# Side-chain requirements at an antibody interface with ferredoxin

The chosen site on this actinomycete ferredoxin poses a mixed chemical problem. A binder must cover exposed nonpolar side chains, meet the backbone of a short strand and accommodate a strongly acidic helix, all within one surface. Every structure and effect reported here is computed, not measured, with each outcome resting on an assessment of the predicted interface.

Target: MKIVVDQEKCQNHGLCAISAPANFALDTDGKLQYHESFNEENIDDIEDAVDSCPLQAITLSRDAA

Starting antibody Fv: VH: QVQLVQSGAEVKKPGSSVKVSCKASGGSLYASLLSWVRQAPGQGLEWMGWIISISGLTNYAQKFQGRVIITADESSNTAYMELNSLKSEDTAVYYCAKKKLVGVEEWEQYKNELEIIWGQGTMVTVSS VL: DIVLTQTPLSLPVSLGDQASISCRSSQSRVRSRRSRHIHWYLQKPGQSPKLLIYKHMYRVSGVPDRFSGSGSGTDFTLKISRVEAEDLGVYFCSQRDHGHRITFGAGTKLELK

Here is the predicted structure of the unmutated complex.
């Protein structure tokens, strides 16, 4: 599974960096940066970021089953 | 290192407003989550709301919606909390707290991203 | 509204005792499948609160290993294996919901008998 951010919905609010700081941060220009891949031990943080995003800009994308 | 320095104690009459400032020293409020929490004497902590400094996005506790305004001025490196229509039950110590949202690309070393810096608190007394 | 209920509200101890503090969250009408993480703070007299434990089980850097957190679902516990004088004060649990709103428990005062 990987993290997918819809850049059209992203407002650079930074709330996902509160939820999952191992995968999300703002850069010095205030833009959202993120890693698509993640350690499975961080899945709870990633799910919190998905659920907590006010614009629903973050999803977890699956490989084909 | 970074400190949050809040404005001094205030005594207010019921029905008035108070505006507490929170200035970062030795660091920046840039791209931060800035929260306000109060504590009435002898009582627990009560979250009032937060602002994301770079976007101006705010979120307020239901109890304070309509009475509280939280702002941040990055040019003065200062956040503010204004509470209107004061009542005696608003007597409390008011704290600001900051969490940095800007990071470096260090996937395995995120311990410092959970650091929260608290101001010293501002006593606001509302009495007739 | 998520309510955090702490028990006990006052916990008198002797130095060297084990202490246990409970935090129970109300049932959310949102999703029950996702964990709700509890954070633990200590506030010493005349000081701002300080974060001790985040995500119910992880100690902040510098927090002694006599502090431990556990729990899941709605029930969470902070334990101190051997209370020292520096541990006295008021302990608060807190949570952040899916809308990024924050609530605190009412606090548990850890004090000498």
């Amino acid at each position: 599974m990987k993290i997918v951010v819809d850049q059209e919905k992203c407002q650079n609010h930074g709330l996902c960096a509160i939820s999952a700081p191992a995968n999300f941060a703002l850069d010095t220009d205030g833009k959202l940066q993120y890693h698509e891949s993640f350690n499975e031990e961080n899945i709870d943080d990633i799910e919190d970021a998905v659920d907590s995003c006010p614009l629903q800009a973050i999803t977890l994308s699956r490989d084909a089953a | 290192q970074v400190q949050l320095v809040q404005s001094g104690a205030e005594v207010k009459k019921p029905g008035s407003s108070v505006k507490v400032s929170c200035k970062a020293s030795g660091g920046s409020l840039y791209a931060s989550l800035l929260s306000w929490v109060r504590q009435a004497p002898g009582q627990g902590l009560e979250w009032m709301g937060w602002i994301i400094s770079i976007s101006g996005l705010t979120n307020y506790a239901q109890k304070f919606q309509g009475r509280v305004i939280i702002t941040a001025d990055e040019s003065s490196n200062t956040a503010y909390m204004e509470l209107n229509s004061l009542k005696s039950e608003d007597t409390a110590v008011y704290y600001c707290a900051k969490k940095k949202l800007v990071g470096v690309e260090e996937w395995e070393q995120y311990k410092n991203e959970l650091e929260i810096i608290w101001g010293q608190g501002t006593m606001v007394t509302v009495s007739s | 509204d998520i309510v955090l209920t702490q028990t006990p509200l006052s916990l008198p101890v002797s130095l060297g005792d084990q202490a246990s503090i409970s935090c129970r969250s109300s049932q959310s009408r949102v999703r029950s499948r996702r964990s709700r993480h509890i954070h633990w703070y200590l506030q010493k007299p005349g000081q701002s609160p300080k974060l001790l434990i985040y995500k119910h089980m992880y100690r902040v850097s510098g927090v002694p290993d006599r502090f431990s957190g556990s729990g899941s679902g709605t029930d969470f516990t902070l334990k101190i294996s051997r209370v020292e004088a520096e541990d006295l004060g008021v302990y608060f649990c807190s949570q952040r919901d899916h809308g990024h709103r924050i609530t605190f428990g009412a606090g548990t005062k850890l004090e000498l008998k």

Binder residues are marked HC (heavy chain) or LC (light chain) and numbered sequentially along each chain. Unmarked residues belong to the target. Each step edits the template, the best design so far, and is compared with it.

## The acidic helix and central loop

Step 1 combines HC V102->Q, where valine grazes L26, D27 and T28, with LC H37->R, where histidine has no stable contact. The modelled interaction is essentially unchanged. The glutamine remains marginal, and the arginine forms a salt bridge with D44, perhaps too exposed to add much.

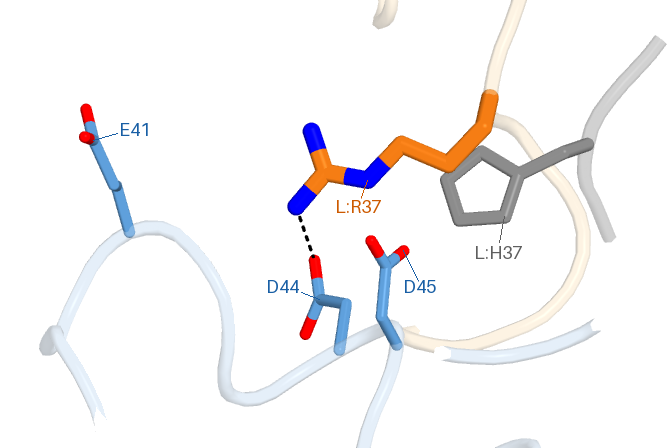
LC H37->R near E41, D44 and D45, with the old side chain gray, the new one orange and target residues blue. Dashes in these pictures mark polar contacts in a single prediction; the text follows the consensus of the predictions, so the two can differ.

Step 2 makes LC R31->H, replacing a salt bridge partner of D51, and LC H98->S, at a residue skimming D51 and S52. The calculation is indifferent. LC H31 loses contact and LC S98 stays peripheral, suggesting that this salt bridge is dispensable.

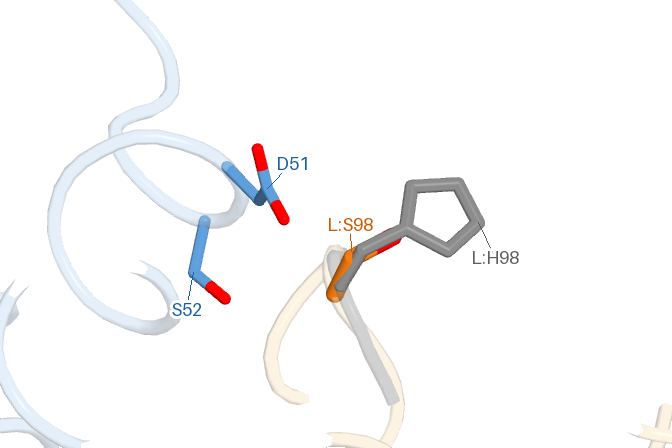
LC H98->S beside D51 and S52.

In step 3, HC L101->Q replaces a leucine that lies against G14, I18 and L26 and shares a backbone hydrogen bond with L26, while LC R31->K shortens the partner of D51. The modelled interaction holds level. The glutamine disengages and the lysine only brushes D51, but new contacts from HC A31 to L26 and HC V104 to A25 and D27 may compensate.

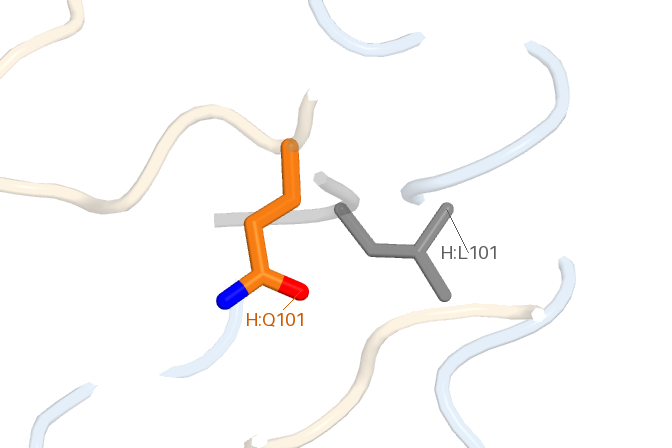
HC L101->Q, with the old binder overlaid on the new pose and no target residue near enough to draw.

## The H13–L15 patch and neighbouring strand

Step 4 pairs HC I52->Y with HC W107->I. The isoleucine rests on H13 and L15, and the tryptophan contacts N23 and hydrogen-bonds to H35. The modelled interaction gets weaker. The pose shifts, HC Y52 moves to G14 and I18, and HC I107 keeps its packing without the hydrogen bond. HC W50 leaves L15, and HC Y30 loses its bonds to T28 and G30.

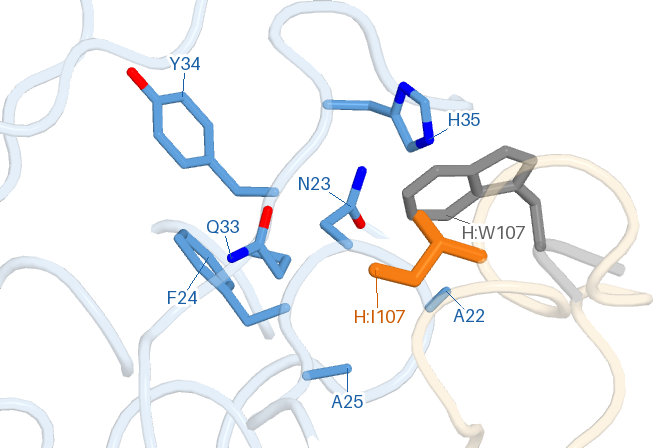
HC W107->I among N23, F24, A25, Q33 and H35.

Step 5 repeats HC I52->Y, now with HC E113->S, whose glutamate lies against P21. The calculation disfavors this pair. HC Y52 contacts G14, the serine scarcely reaches P21, and the pose shifts with the same losses at HC Y30 and HC W50. The shared tyrosine is the likely cause, its ring probably too bulky here.

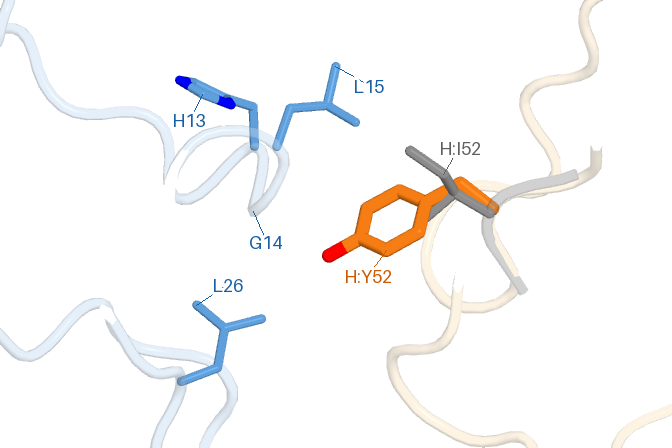
HC I52->Y near H13, G14 and L15, with the old binder overlaid on the new pose.

Step 6 applies HC L101->V, at the leucine covering G14, I18 and L26, and HC V102->Q, at the valine grazing L26 to T28. The modelled interaction gets stronger, and this design becomes the template. HC V101 keeps the nonpolar contacts, while HC Q102 settles against A17, P21 and A25. Backbone bonding to L26 passes from HC positions 101 and 103 to 102 and 104. Since the glutamine remained marginal in step 1, the edits probably cooperate to reseat the loop.

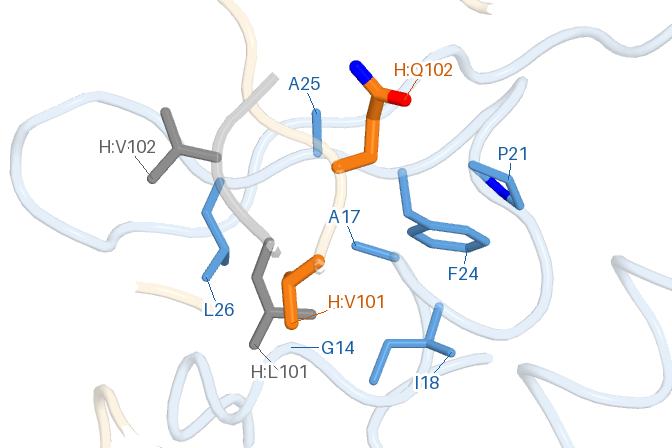
HC L101->V and HC V102->Q beside A17, I18, P21, A25 and L26.

Step 7 trims two side chains: HC I54->V, which touches L26 and G30, and HC V101->G, which touches G14, I18 and L26. No clear difference emerges in the calculation. Both positions lose most of their contact, possibly offset as HC S55 bonds to the H13 backbone and HC L57 reaches L15.

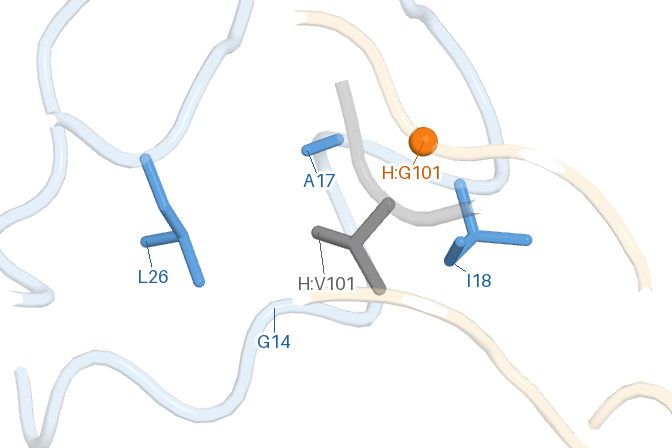
HC V101->G near G14, A17, I18 and L26.

Step 8 introduces HC S55->A and HC K99->R, at residues just within reach of H13 and I18, respectively. The modelled interaction stays much the same. Each replacement packs against its neighbour, so added contact alone appears insufficient.

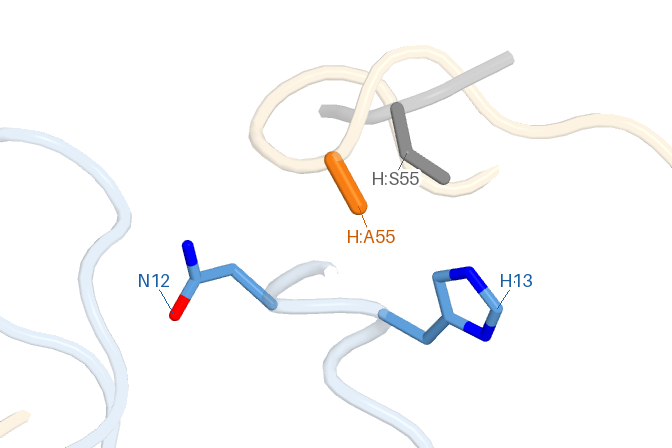
HC S55->A beside N12 and H13.

The edits in step 9 are HC I52->L, over H13 and L15, and LC R33->K, at the fringe of D44. The calculation treats them as neutral. The leucine retains H13 but not L15, and the lysine has no lasting contact. A similarly sized aliphatic residue seems acceptable at HC position 52.

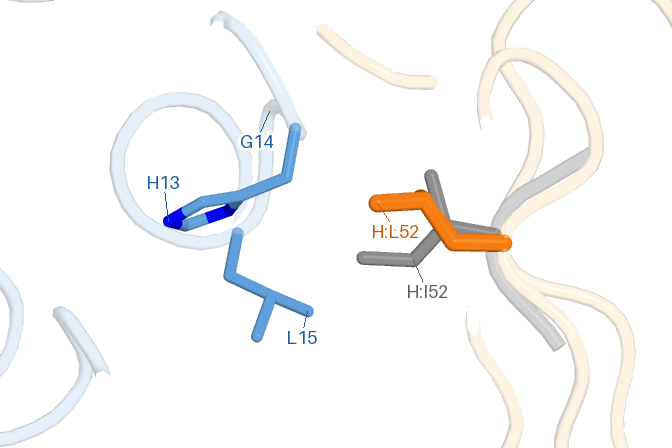
HC I52->L beside H13, G14 and L15.

Step 10 joins HC S55->I, at the edge of H13, to HC Q102->L, replacing the glutamine seated on A17, P21 and A25. A weaker modelled interaction results. HC I55 gains H13 as HC L57 loses it, and HC L102 withdraws, giving up the backbone bond to L26. The branched leucine may fit this niche poorly, although neither edit is isolated.

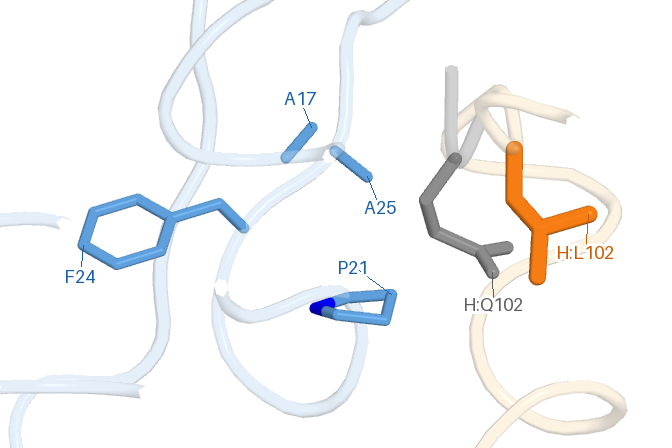
HC Q102->L near A17, P21, F24 and A25.

## The rim and the L15–S52 surface

Step 11 makes HC A31->Y, where alanine has no persistent contact, and LC R33->Y, where arginine grazes D44. The calculation favors the pair, and both are carried forward. HC Y31 lies on L26 and hydrogen-bonds to the D27 and T28 backbone, LC Y33 covers D44 and E47, and HC Q102 gains a backbone bond to A17. Both rings plausibly fill underused space, but their contributions cannot be separated.

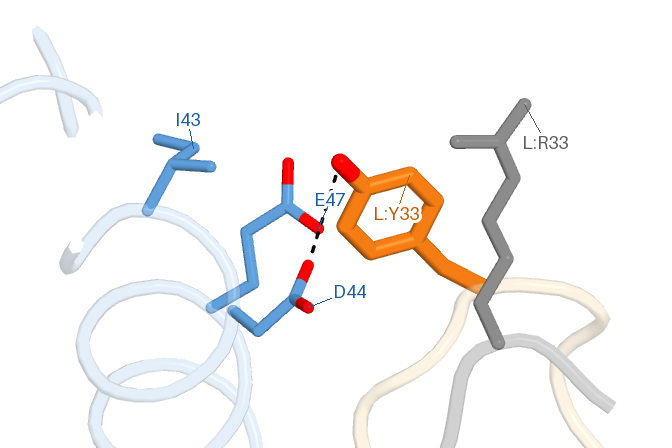
LC R33->Y near I43, D44 and E47, with the old binder overlaid on the new pose.

Step 12 tests LC H98->R and LC G99->M. The histidine contacts D51 and bonds through its backbone to S52, while the glycine hardly meets L15. The modelled interaction is about equal to the template's. The arginine adds a bond to the D51 backbone and the methionine reaches L15, and the contacts do not explain the lack of gain.

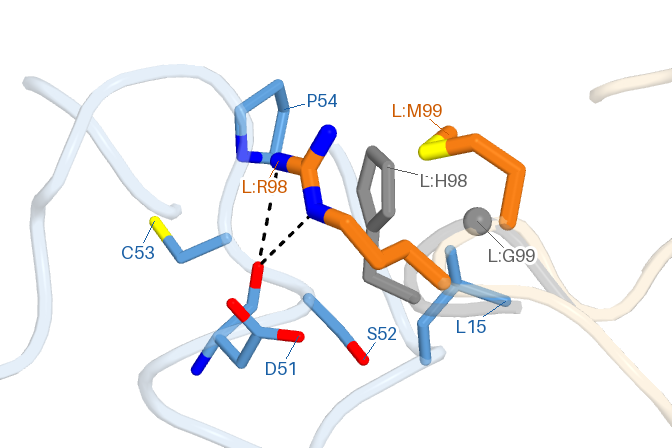
LC H98->R and LC G99->M near L15, D51 and S52.

In step 13, HC Y30->W replaces a hydrogen bond partner of the T28 backbone, and HC Y110->L replaces a ring resting on P21 and A22. The calculation shows no preference. The tryptophan loses the bond and the leucine preserves the packing, suggesting that neither tyrosine is essential.

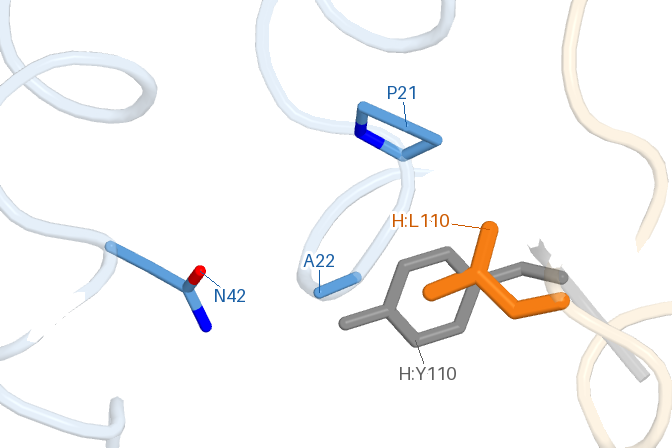
HC Y110->L beside P21, A22 and N42.

Step 14 combines HC Q102->V with HC E105->Y. The glutamine contacts A17, P21 and A25, with backbone bonds to A17 and L26, and the glutamate touches T28. The modelled interaction gets much weaker. The valine keeps P21 and the L26 bond but loses A17 and A25, the new tyrosine finds no partner, and HC Y30 and HC Y31 lose their bonds to T28. Either edit could be unseating this edge of the interface.

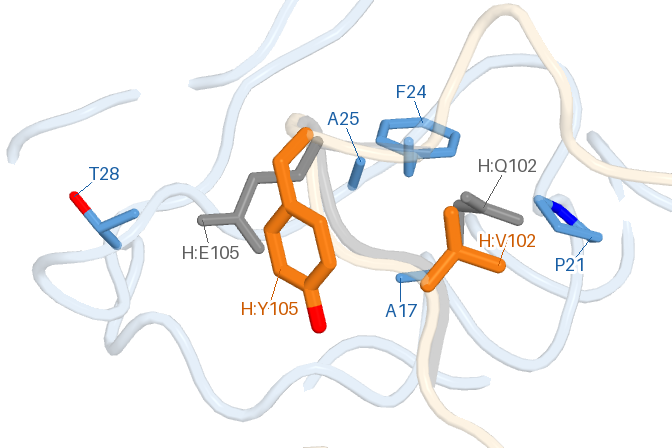
HC Q102->V and HC E105->Y near A17, P21, A25 and T28.

Step 15 makes HC G103->S, which skims A25 and L26, and LC H100->F, which contacts L15 and I18 and hydrogen-bonds to S19. This combination is favored by the calculation and becomes the template. The serine stays marginal, whereas the phenylalanine gives up the S19 bond and spans L15, I18 and S52. LC R96 gains a bond to S52. A nonpolar ring likely suits this hydrophobic patch, though the serine could also influence loop shape.

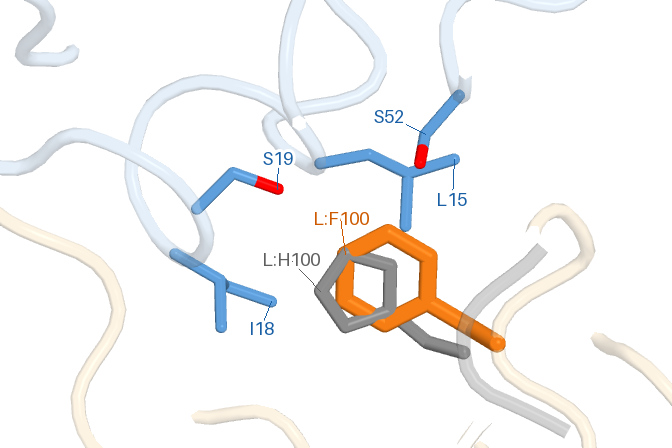
LC H100->F against L15, I18, S19 and S52.

## The heavy-chain footprint from H13 to G30

Step 16 applies HC I52->S, at the residue covering L15, and HC I54->L, at the one covering L26 and G30. The pair is disfavored by the calculation. The leucine keeps its partners, but the serine trades L15 for a bond to the H13 backbone, and HC Y31 loses its hold on T28. Reduced nonpolar cover at HC position 52 is a plausible cause.

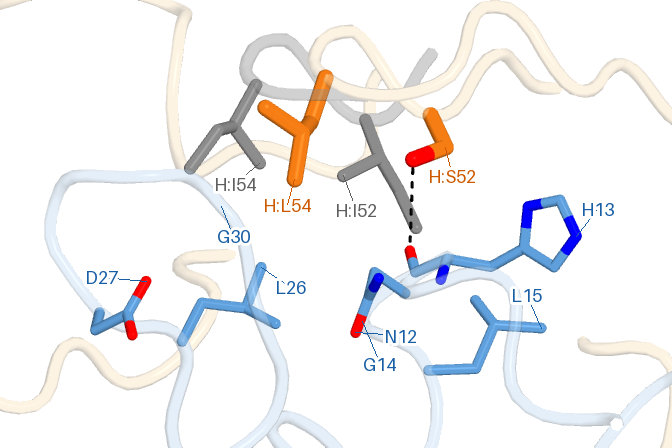
HC I52->S and HC I54->L near H13, L15, L26 and G30.

Step 17 pairs HC Y31->K, replacing the ring that engages L26, D27 and T28, with HC Q102->S, replacing the glutamine that spans A17, P21 and A25. The modelled interaction weakens. The lysine still contacts L26 and bonds to the L26 and D27 backbone but misses T28, while the serine loses A17. Either loss could account for the decline.

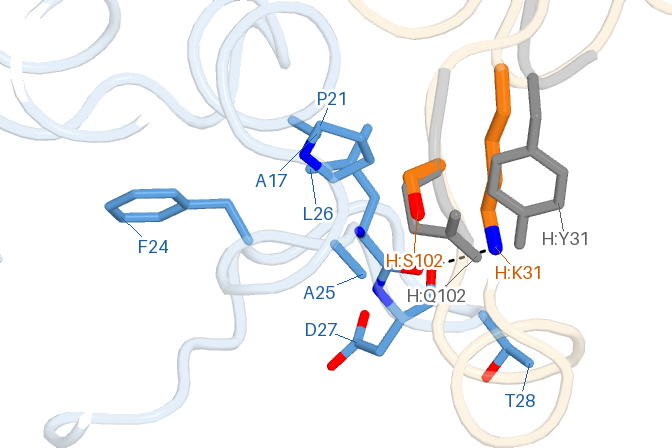
HC Y31->K and HC Q102->S near A17, P21, L26, D27 and T28.

## The assembled interface

The best design comes from step 15 and carries HC A31->Y, HC L101->V, HC V102->Q, HC G103->S, LC R33->Y and LC H100->F. Its modelled interaction is far stronger than that of the starting antibody, and the interface is predicted with confidence.

Final design: VH: QVQLVQSGAEVKKPGSSVKVSCKASGGSLYYSLLSWVRQAPGQGLEWMGWIISISGLTNYAQKFQGRVIITADESSNTAYMELNSLKSEDTAVYYCAKKKVQSVEEWEQYKNELEIIWGQGTMVTVSS VL: DIVLTQTPLSLPVSLGDQASISCRSSQSRVRSYRSRHIHWYLQKPGQSPKLLIYKHMYRVSGVPDRFSGSGSGTDFTLKISRVEAEDLGVYFCSQRDHGFRITFGAGTKLELK

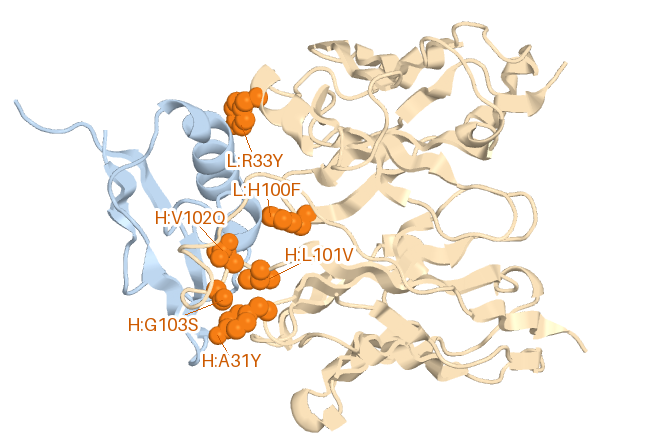
The final complex, with the target pale blue, the binder pale orange and side chains that differ from the start as orange spheres.

The predictions favor a heavy-chain loop that pairs with the L26 backbone through HC positions 102 and 104, with glutamine at HC 102 reaching A17, P21 and A25. Alongside it, they favor tyrosine at HC 31 for L26 to T28, and retain HC W107 across N23 to A25 and Q33 to H35. Around L15 and I18, the preferred cover is nonpolar, with a medium aliphatic residue at HC 52 and phenylalanine at LC 100.

Along the acidic helix, the favored design places tyrosine at LC 33 and basic residues at LC 31, 36, 55 and 96, although an extra salt bridge brings no evident predicted gain. The calculations argue against tyrosine or serine at HC 52 and against replacing HC Q102 with leucine, valine or serine, with the caution that each was tried alongside another edit.